The starting design was a nanobody set against a DUF1284 domain-containing protein from Rhodobacterales.

Target sequence: MTVRLRPHHVLCSLGFEGKGYDSAFIANMANIVFGQLMAPGGEKAQVHITLEADSFCAPCPHRIGLGCASQHDIARLDAAHAQALNLRAGDTLSWGECVERVRARITPDDLDDICVGCQWLPLGMCKTAVAGLLAQT

Starting nanobody: EVQLQASGGGLVQAGGSLRLSCAASRSLSNFVGMGWYRQAPGKQRELVASIFSDGRTVYPDSVKGRFAISRDNAENTVYLQMNSLKPEDTAVYYCNTRLRSGQAFWGQGTQVTVSS

The predicted pose of the binder on its target:
């Protein structure tokens, strides 16, 4: 199973608590994150890094990030996340490796710089997820 | 460590109802989200219902209007009410939960078989 993820969706998957654009998007994200990536054996799932519409964007028939008014903000988030996690468009790596890069390279405080402009950052979900990941080591 | 015990599966005729239960060994107040998934032989596991810490629920179109997820914090239990069951709903049903720490836990499956 290969999941296509934009760079910023790696961290968003870790912080996913059911927030999203609408119920169809949230159901799709829950299926991928909870049902595939976080399921037994999910660490072996192959992740393909893309800067275009990815597996999370598939159920959104309009405004798949790349053609909406927030495209500049999304591109900035992707670039910051890609740099922080050493990801490049076209990379293929396991989900377990994606998680290890977050554990090895990211602190909760780093998110204030990496996630500038993210509407979900003030809710603290991603910071809590990163803190939890680091505590498991 | 969270342990999840799924129960309530069985054999039912098409059009019938079943209620699945997923009892957690810890308080549900620490859970970010809880869900039910199903897997038929040779198919990928798929979401059938999720409930989040703020009470919102989501369902795929294949079960929307027929299935309802709910939680009972006093009993540390999540329920899946399945109505108007169809043979296509035959699968092993799994519950899961995710803590705010990021850890995810899965219960053992319970078989649901819907006869025509």
């Amino acid at each position: 199973m290969t999941v296509r993820l934009r760079p910023h969706h790696v961290l968003c998957s870790l912080g996913f608590e059911g927030k999203g654009y609408d119920s169809a998007f949230i159901a799709n994200m829950a299926n991928i994150v909870f049902g595939q990536l976080m399921a037994p054996g999910g660490e072996k799932a192959q992740v393909h890094i893309t800067l275009e519409a990815d597996s999370f964007c598939a159920p959104c028939p309009h405004r798949i990030g790349l053609g909406c008014a927030s495209q500049h903000d999304i591109a900035r988030l992707d670039a910051a996340h890609a740099q922080a996690l050493n990801l490049r468009a076209g990379d293929t790596l396991s989900w377990g490796e994606c998680v290890e890069r977050v554990r090895a390279r990211i602190t909760p405080d780093d998110l204030d710089d990496i996630c500038v402009g993210c509407q979900w950052l003030p809710l603290g979900m991603c910071k809590t997820a990163v803190a939890g990941l680091l505590a498991q080591t | 460590e969270v342990q999840l015990q799924a129960s309530g599966g069985g054999l039912v005729q098409a059009g019938g109802s079943l209620r699945l239960s997923c009892a957690a060994s810890r308080s549900l107040s620490n859970f970010v989200g809880m869900g039910w998934y199903r897997q038929a032989p040779g198919k990928q596991r798929e979401l059938v219902a999720s409930i989040f810490s703020d009470g919102r629920t989501v369902y795929p179109d294949s079960v929307k209007g027929r299935f309802a997820i709910s939680r009972d914090n006093a009993e540390n239990t999540v329920y899946l009410q399945m109505n108007s069951l169809k043979p296509e709903d035959t699968a092993v049903y799994y519950c899961n939960t995710r803590l705010r720490s990021g850890q995810a836990f899965w219960g053992q499956g319970t078989q649901v078989t819907v006869s025509s």

Residues are numbered sequentially along each chain, not by an antibody scheme. All structures and outcomes here came from computer prediction, and real binding may differ.

The nanobody lay against a target helix and a neighbouring loop. Its framework residues Tyr37, Leu47 and Trp106 covered the target from Ala27 to Pro40. In CDR2, Phe52 touched the target's Phe16, Glu17, Gly18, Ile26 and Phe34, while Asp54 formed a salt bridge with target Lys19. In CDR3, Arg98 reached the target's Ser13, Leu14 and Phe34, and Arg100 paired with target Glu17.

## Round 1: position 50

The first mutation put asparagine in place of Ser50, a CDR2 residue with no stable target contact. It was predicted to improve binding, and this design became the current lead. Asn50 rested against target Phe34, probably because its longer side chain spanned a gap that serine could not.

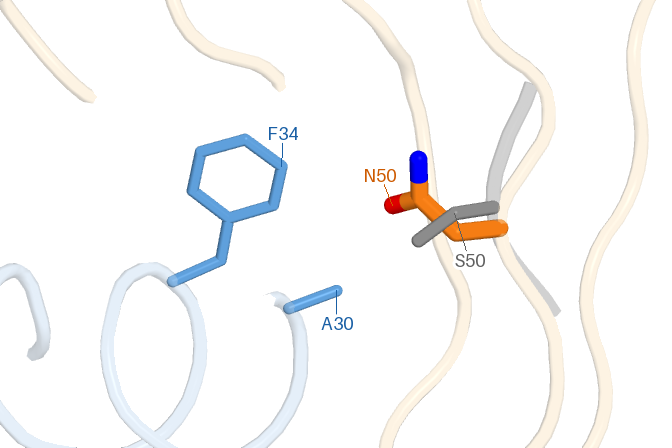
Asparagine in place of Ser50 near target Ala30 and Phe34, with the old side chain gray, the new one orange and target residues blue. Each close-up shows one of several predicted models, with close polar atoms joined by dashes; the text counts only contacts that most of the models share.

## Round 2: positions 56, 59 and 101

Next came isoleucine in place of Arg56, isoleucine in place of Tyr59 and tyrosine in place of Ser101. Arg56 had hydrogen-bonded to the target's Gly18 backbone; Tyr59 had grazed target Ala27, and Ser101 target Gly132 and Gln136. Predicted binding was much weaker. The model could not place this nanobody reliably, and no single mutation could be blamed.

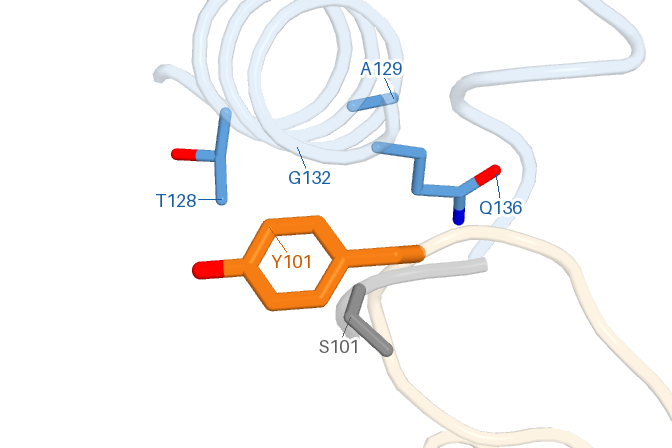
Tyrosine in place of Ser101, with target Thr128, Ala129, Gly132 and Gln136.

## Round 3: position 56

Tryptophan in place of Arg56 changed a residue that bonded to target Gly18 but sat near the like charge of target Lys19. The design was less likely to bind, by the model. Trp56 only brushed the target's Ile26 and Ser23, suggesting that its bulky ring found no good seat.

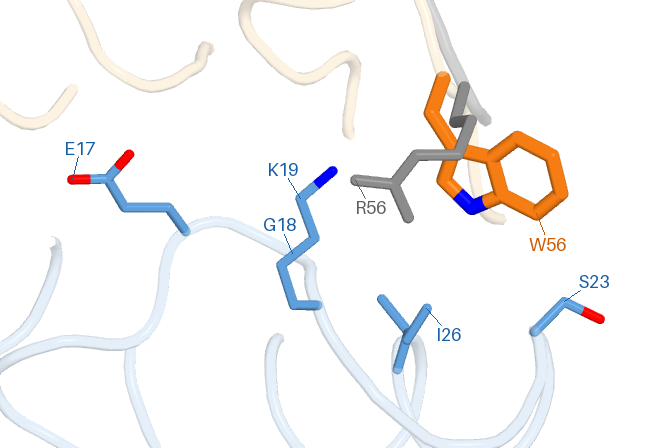
Tryptophan in place of Arg56, beside target Glu17, Gly18, Lys19, Ser23 and Ile26.

## Round 4: position 98

In CDR3, glutamine went in place of Arg98, which had touched target Phe34 and hydrogen-bonded to the backbone of target Ser13 and Leu14. Predicted affinity increased greatly, giving a new lead. Gln98 kept only the Phe34 contact, while the binder's Trp106 regained a hydrogen bond to the target's Met38 backbone, lost in round 1. Burying a charge in this largely nonpolar patch may have cost more than arginine's bonds repaid.

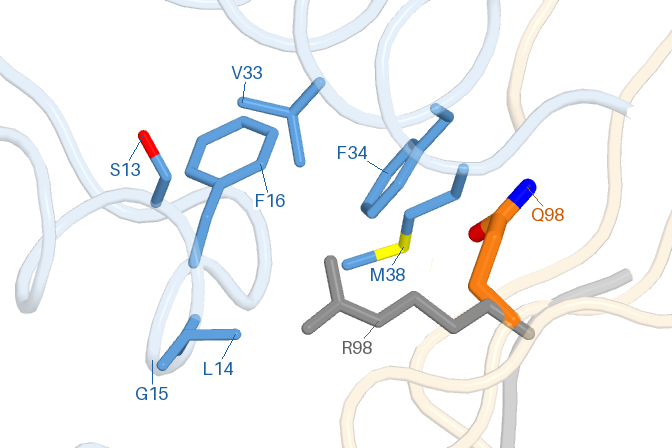
Glutamine in place of Arg98, with target residues including Ser13, Leu14, Phe34 and Met38.

## Round 5: position 50

Phenylalanine was tried in place of Asn50, which leaned on target Phe34. Predicted binding hardly moved, and the lead kept asparagine. Phe50 also met Phe34, but the binder's Phe52 lost its own contact there, so the ring perhaps just traded one contact for another.

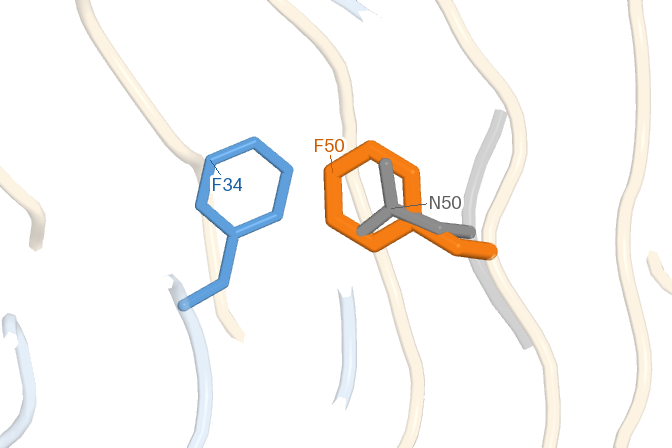
Phenylalanine in place of Asn50, next to target Phe34.

## Round 6: positions 50, 52 and 54

This round combined tryptophan in place of Asn50, leucine in place of Phe52 and leucine in place of Asp54. The old residues had touched, respectively, the target's Phe34, its surface around Phe16 and Ile26, and its Lys19. The design was far inferior by the score. No trustworthy binding arrangement emerged; remodelling so much of CDR2 at once may have spoiled its fit.

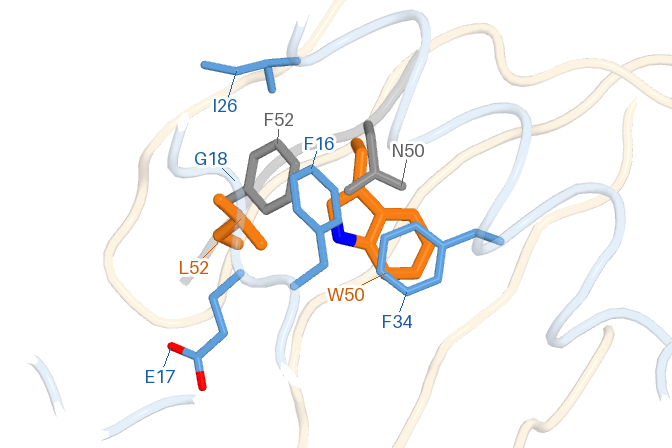
Leucine in place of Phe52 and tryptophan in place of Asn50, with target Phe16, Glu17, Gly18, Ile26 and Phe34.

## Round 7: position 50

Glycine in place of Asn50 removed a side chain lying against target Phe34. This was predicted to impair binding. Gly50 made no lasting contact, and the binder's Phe52 also left Phe34, suggesting that position 50 helped hold this patch together.

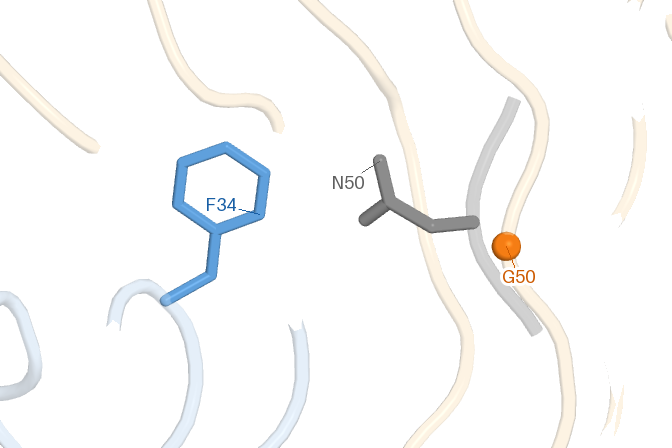
Glycine in place of Asn50, near target Phe34.

## Round 8: position 54

Glutamate in place of Asp54 lengthened the acidic partner of target Lys19. Predicted affinity stayed about level, and the lead stood. Glu54 held no steady contact, so the salt bridge seemed to contribute little, as is common for exposed charge pairs.

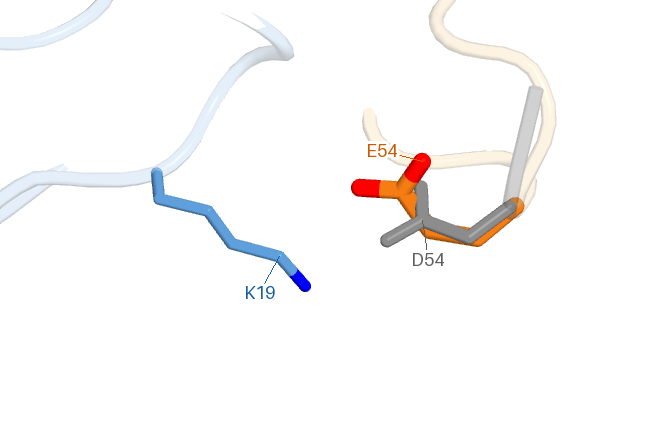
Glutamate in place of Asp54, with target Lys19.

## Round 9: positions 52, 96 and 102

Serine went in place of Phe52, glutamate in place of Asn96 and glutamine in place of Gly102. Phe52 had been broadly engaged, whereas the two CDR3 residues had merely skimmed target Phe34 and Met38, respectively. Predicted binding fell sharply. Ser52 scarcely reached target Glu17, and the other two contacts stayed marginal. Losing the aromatic ring was the likeliest cause, though it was not tested alone.

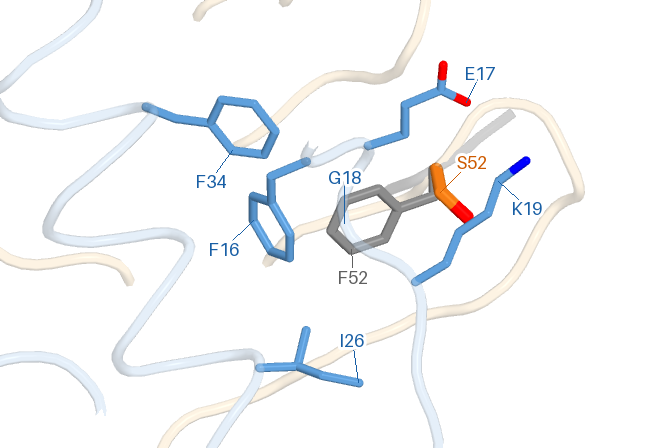
Serine in place of Phe52, among target Phe16, Glu17, Gly18, Lys19, Ile26 and Phe34.

## Round 10: position 101

Arginine was put in place of Ser101, which by now touched target Gly132 and hydrogen-bonded to target Gln136. The design was about equal by the score and was not kept. Arg101 retained the Gly132 contact without the hydrogen bonds, which were apparently dispensable.

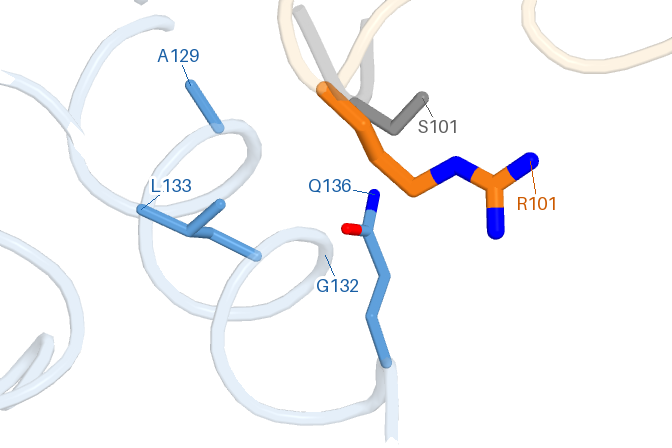
Arginine in place of Ser101, with target Ala129, Gly132, Leu133 and Gln136.

## Round 11: position 56

Asparagine in place of Arg56 shortened a side chain that lay on target Gly18 and bonded to its backbone. Predicted binding was essentially unchanged, so arginine stayed. Asn56 only grazed the target's Gly18 and Ile26. Relief from repulsion by target Lys19 may have offset the lost bond.

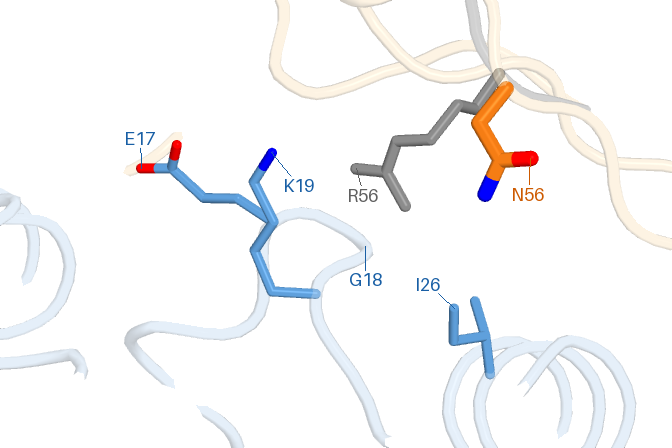
Asparagine in place of Arg56, near target Glu17, Gly18, Lys19 and Ile26.

## Round 12: positions 52, 59 and 102

The mutations were tyrosine in place of Phe52, arginine in place of Tyr59 and methionine in place of Gly102. Phe52 had bridged the target's loop and helix, while Tyr59 and Gly102 had lightly touched target Ala27 and Met38, respectively. The model made this design much less likely to bind. Met102 gained the target's Leu14, Phe34 and Met38, and Arg59 stayed peripheral, but Tyr52 kept only target Glu17 and Gly18. Its hydroxyl may have suited the nonpolar site poorly, although the other mutations could share the blame.

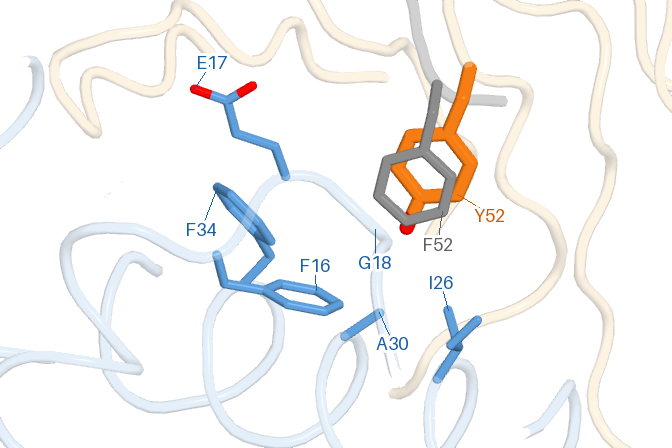
Tyrosine in place of Phe52, with target Phe16, Glu17, Gly18, Ile26, Ala30 and Phe34.

## Round 13: position 56

Threonine was tried in place of Arg56, the partner of target Gly18. Predicted affinity showed no real change, and the lead remained. Thr56 made no stable contact, so tryptophan's earlier penalty probably reflected its bulk more than the loss of arginine.

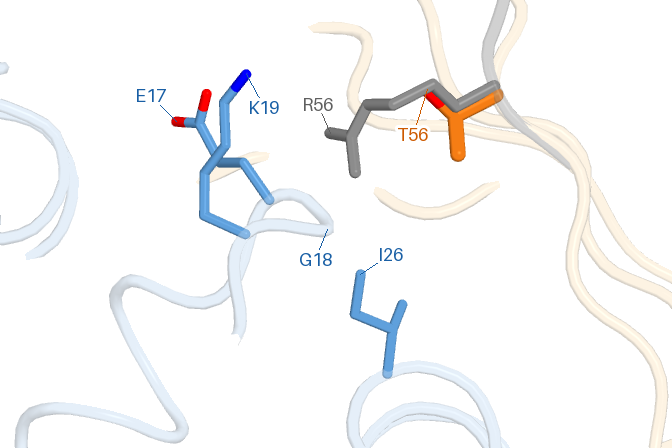
Threonine in place of Arg56, beside target Glu17, Gly18, Lys19 and Ile26.

## Round 14: position 50

Serine in place of Asn50 restored the original residue where asparagine had met target Phe34. Predicted binding was weaker. Ser50 had no steady contact, supporting the idea that this position needed enough length to reach that ring.

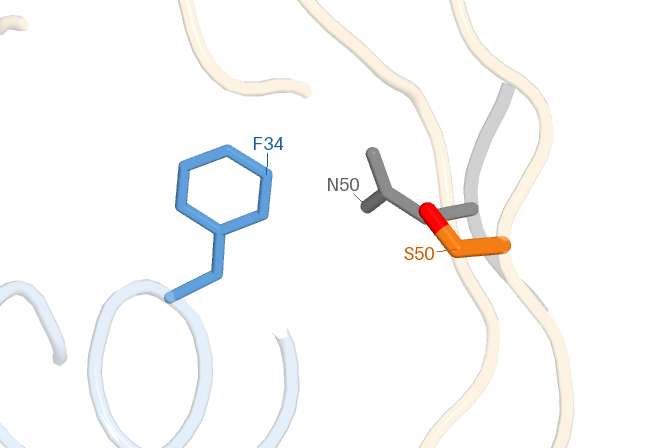
Serine in place of Asn50, near target Phe34.

## Round 15: position 100

Asparagine went in place of Arg100, which had touched target Thr128 and formed a salt bridge with target Glu17. By the model, binding was about as likely as before, and the lead held. Asn100 hydrogen-bonded to Glu17 and touched target Ala129, so a neutral polar partner appeared sufficient.

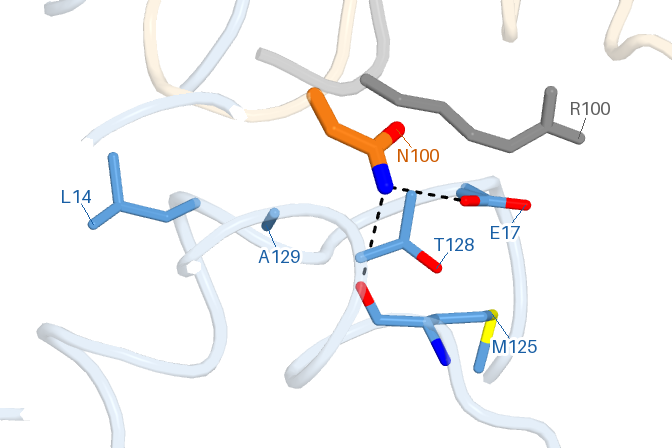
Asparagine in place of Arg100, with target Leu14, Glu17, Met125, Thr128 and Ala129.

## Round 16: positions 98, 101 and 102

CDR3 received methionine in place of Gln98, aspartate in place of Ser101 and valine in place of Gly102. The old residues had, in turn, touched target Phe34, contacted target Gly132 and Gln136, and brushed target Met38. Predicted affinity increased, and this became the current lead. Met98 lay against the target's Phe34 and Met38, Val102 met its Ala129 and Leu133, and Asp101 kept a backbone hydrogen bond to its Gln136. The binder's Ala104 also gained target Met38. Added hydrophobic packing plausibly helped, but no mutation was isolated.

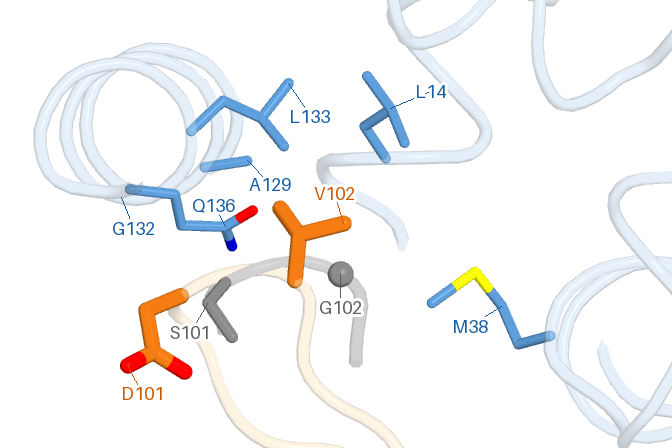
Valine in place of Gly102 and aspartate in place of Ser101, with target Leu14, Met38, Ala129, Gly132, Leu133 and Gln136.

## Round 17: position 57

Alanine was put in place of Thr57, a CDR2 residue without a stable target contact. Predicted binding stayed much the same, and threonine was retained. Ala57 made no such contact either, as expected for a side chain outside the interface.

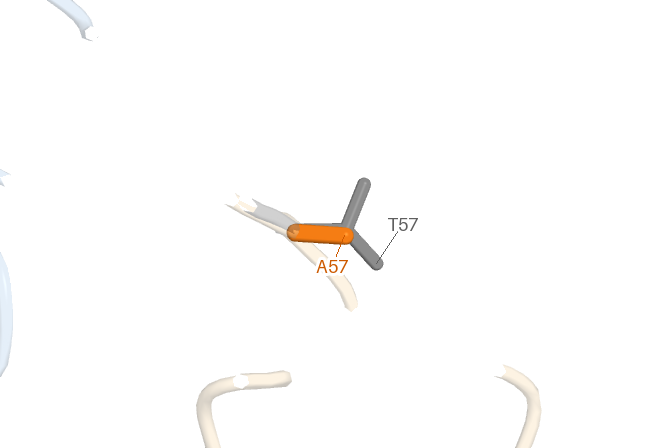
Alanine in place of Thr57, with no target residue close enough to be drawn.

## Round 18: position 54

Threonine in place of Asp54 removed the charge paired with target Lys19. The designs were comparable by the score, so the lead was unchanged. Thr54 made no lasting contact, again suggesting that this salt bridge mattered little.

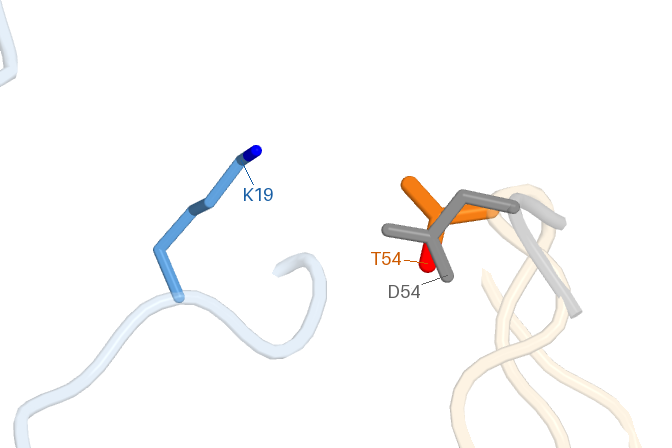
Threonine in place of Asp54, with target Lys19.

## What the target wants

The best design came from round 16 and differed from the start by Asn50, Met98, Asp101 and Val102. Its predicted binding was far stronger, with a confidently modelled interface.

Final nanobody: EVQLQASGGGLVQAGGSLRLSCAASRSLSNFVGMGWYRQAPGKQRELVANIFSDGRTVYPDSVKGRFAISRDNAENTVYLQMNSLKPEDTAVYYCNTMLRDVQAFWGQGTQVTVSS

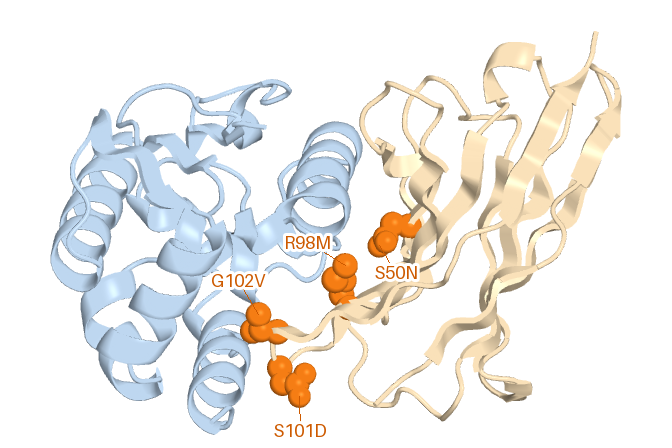
The whole final complex, with the target pale blue, the binder pale orange and side chains that differ from the start as orange spheres.

The predictions favored a binder gathered around the target's Phe34 and Met38. Binder position 50 needed a side chain that reached Phe34, such as asparagine or phenylalanine. Position 98 did best uncharged, with glutamine or, alongside Asp101 and Val102, methionine. That valine extended the nonpolar contact to target Ala129 and Leu133. Phe52 looked worth preserving, although it was only ever replaced together with other residues. The binder's Tyr37, Leu47, Val58 and Trp106 supplied further packing and were never varied.

The polar edge was more forgiving: binder positions 54, 56, 100 and 101 accepted other polar residues, and neither salt bridge appeared essential. The predictions argued against serine or glycine at 50, tryptophan at 56 and arginine at 98.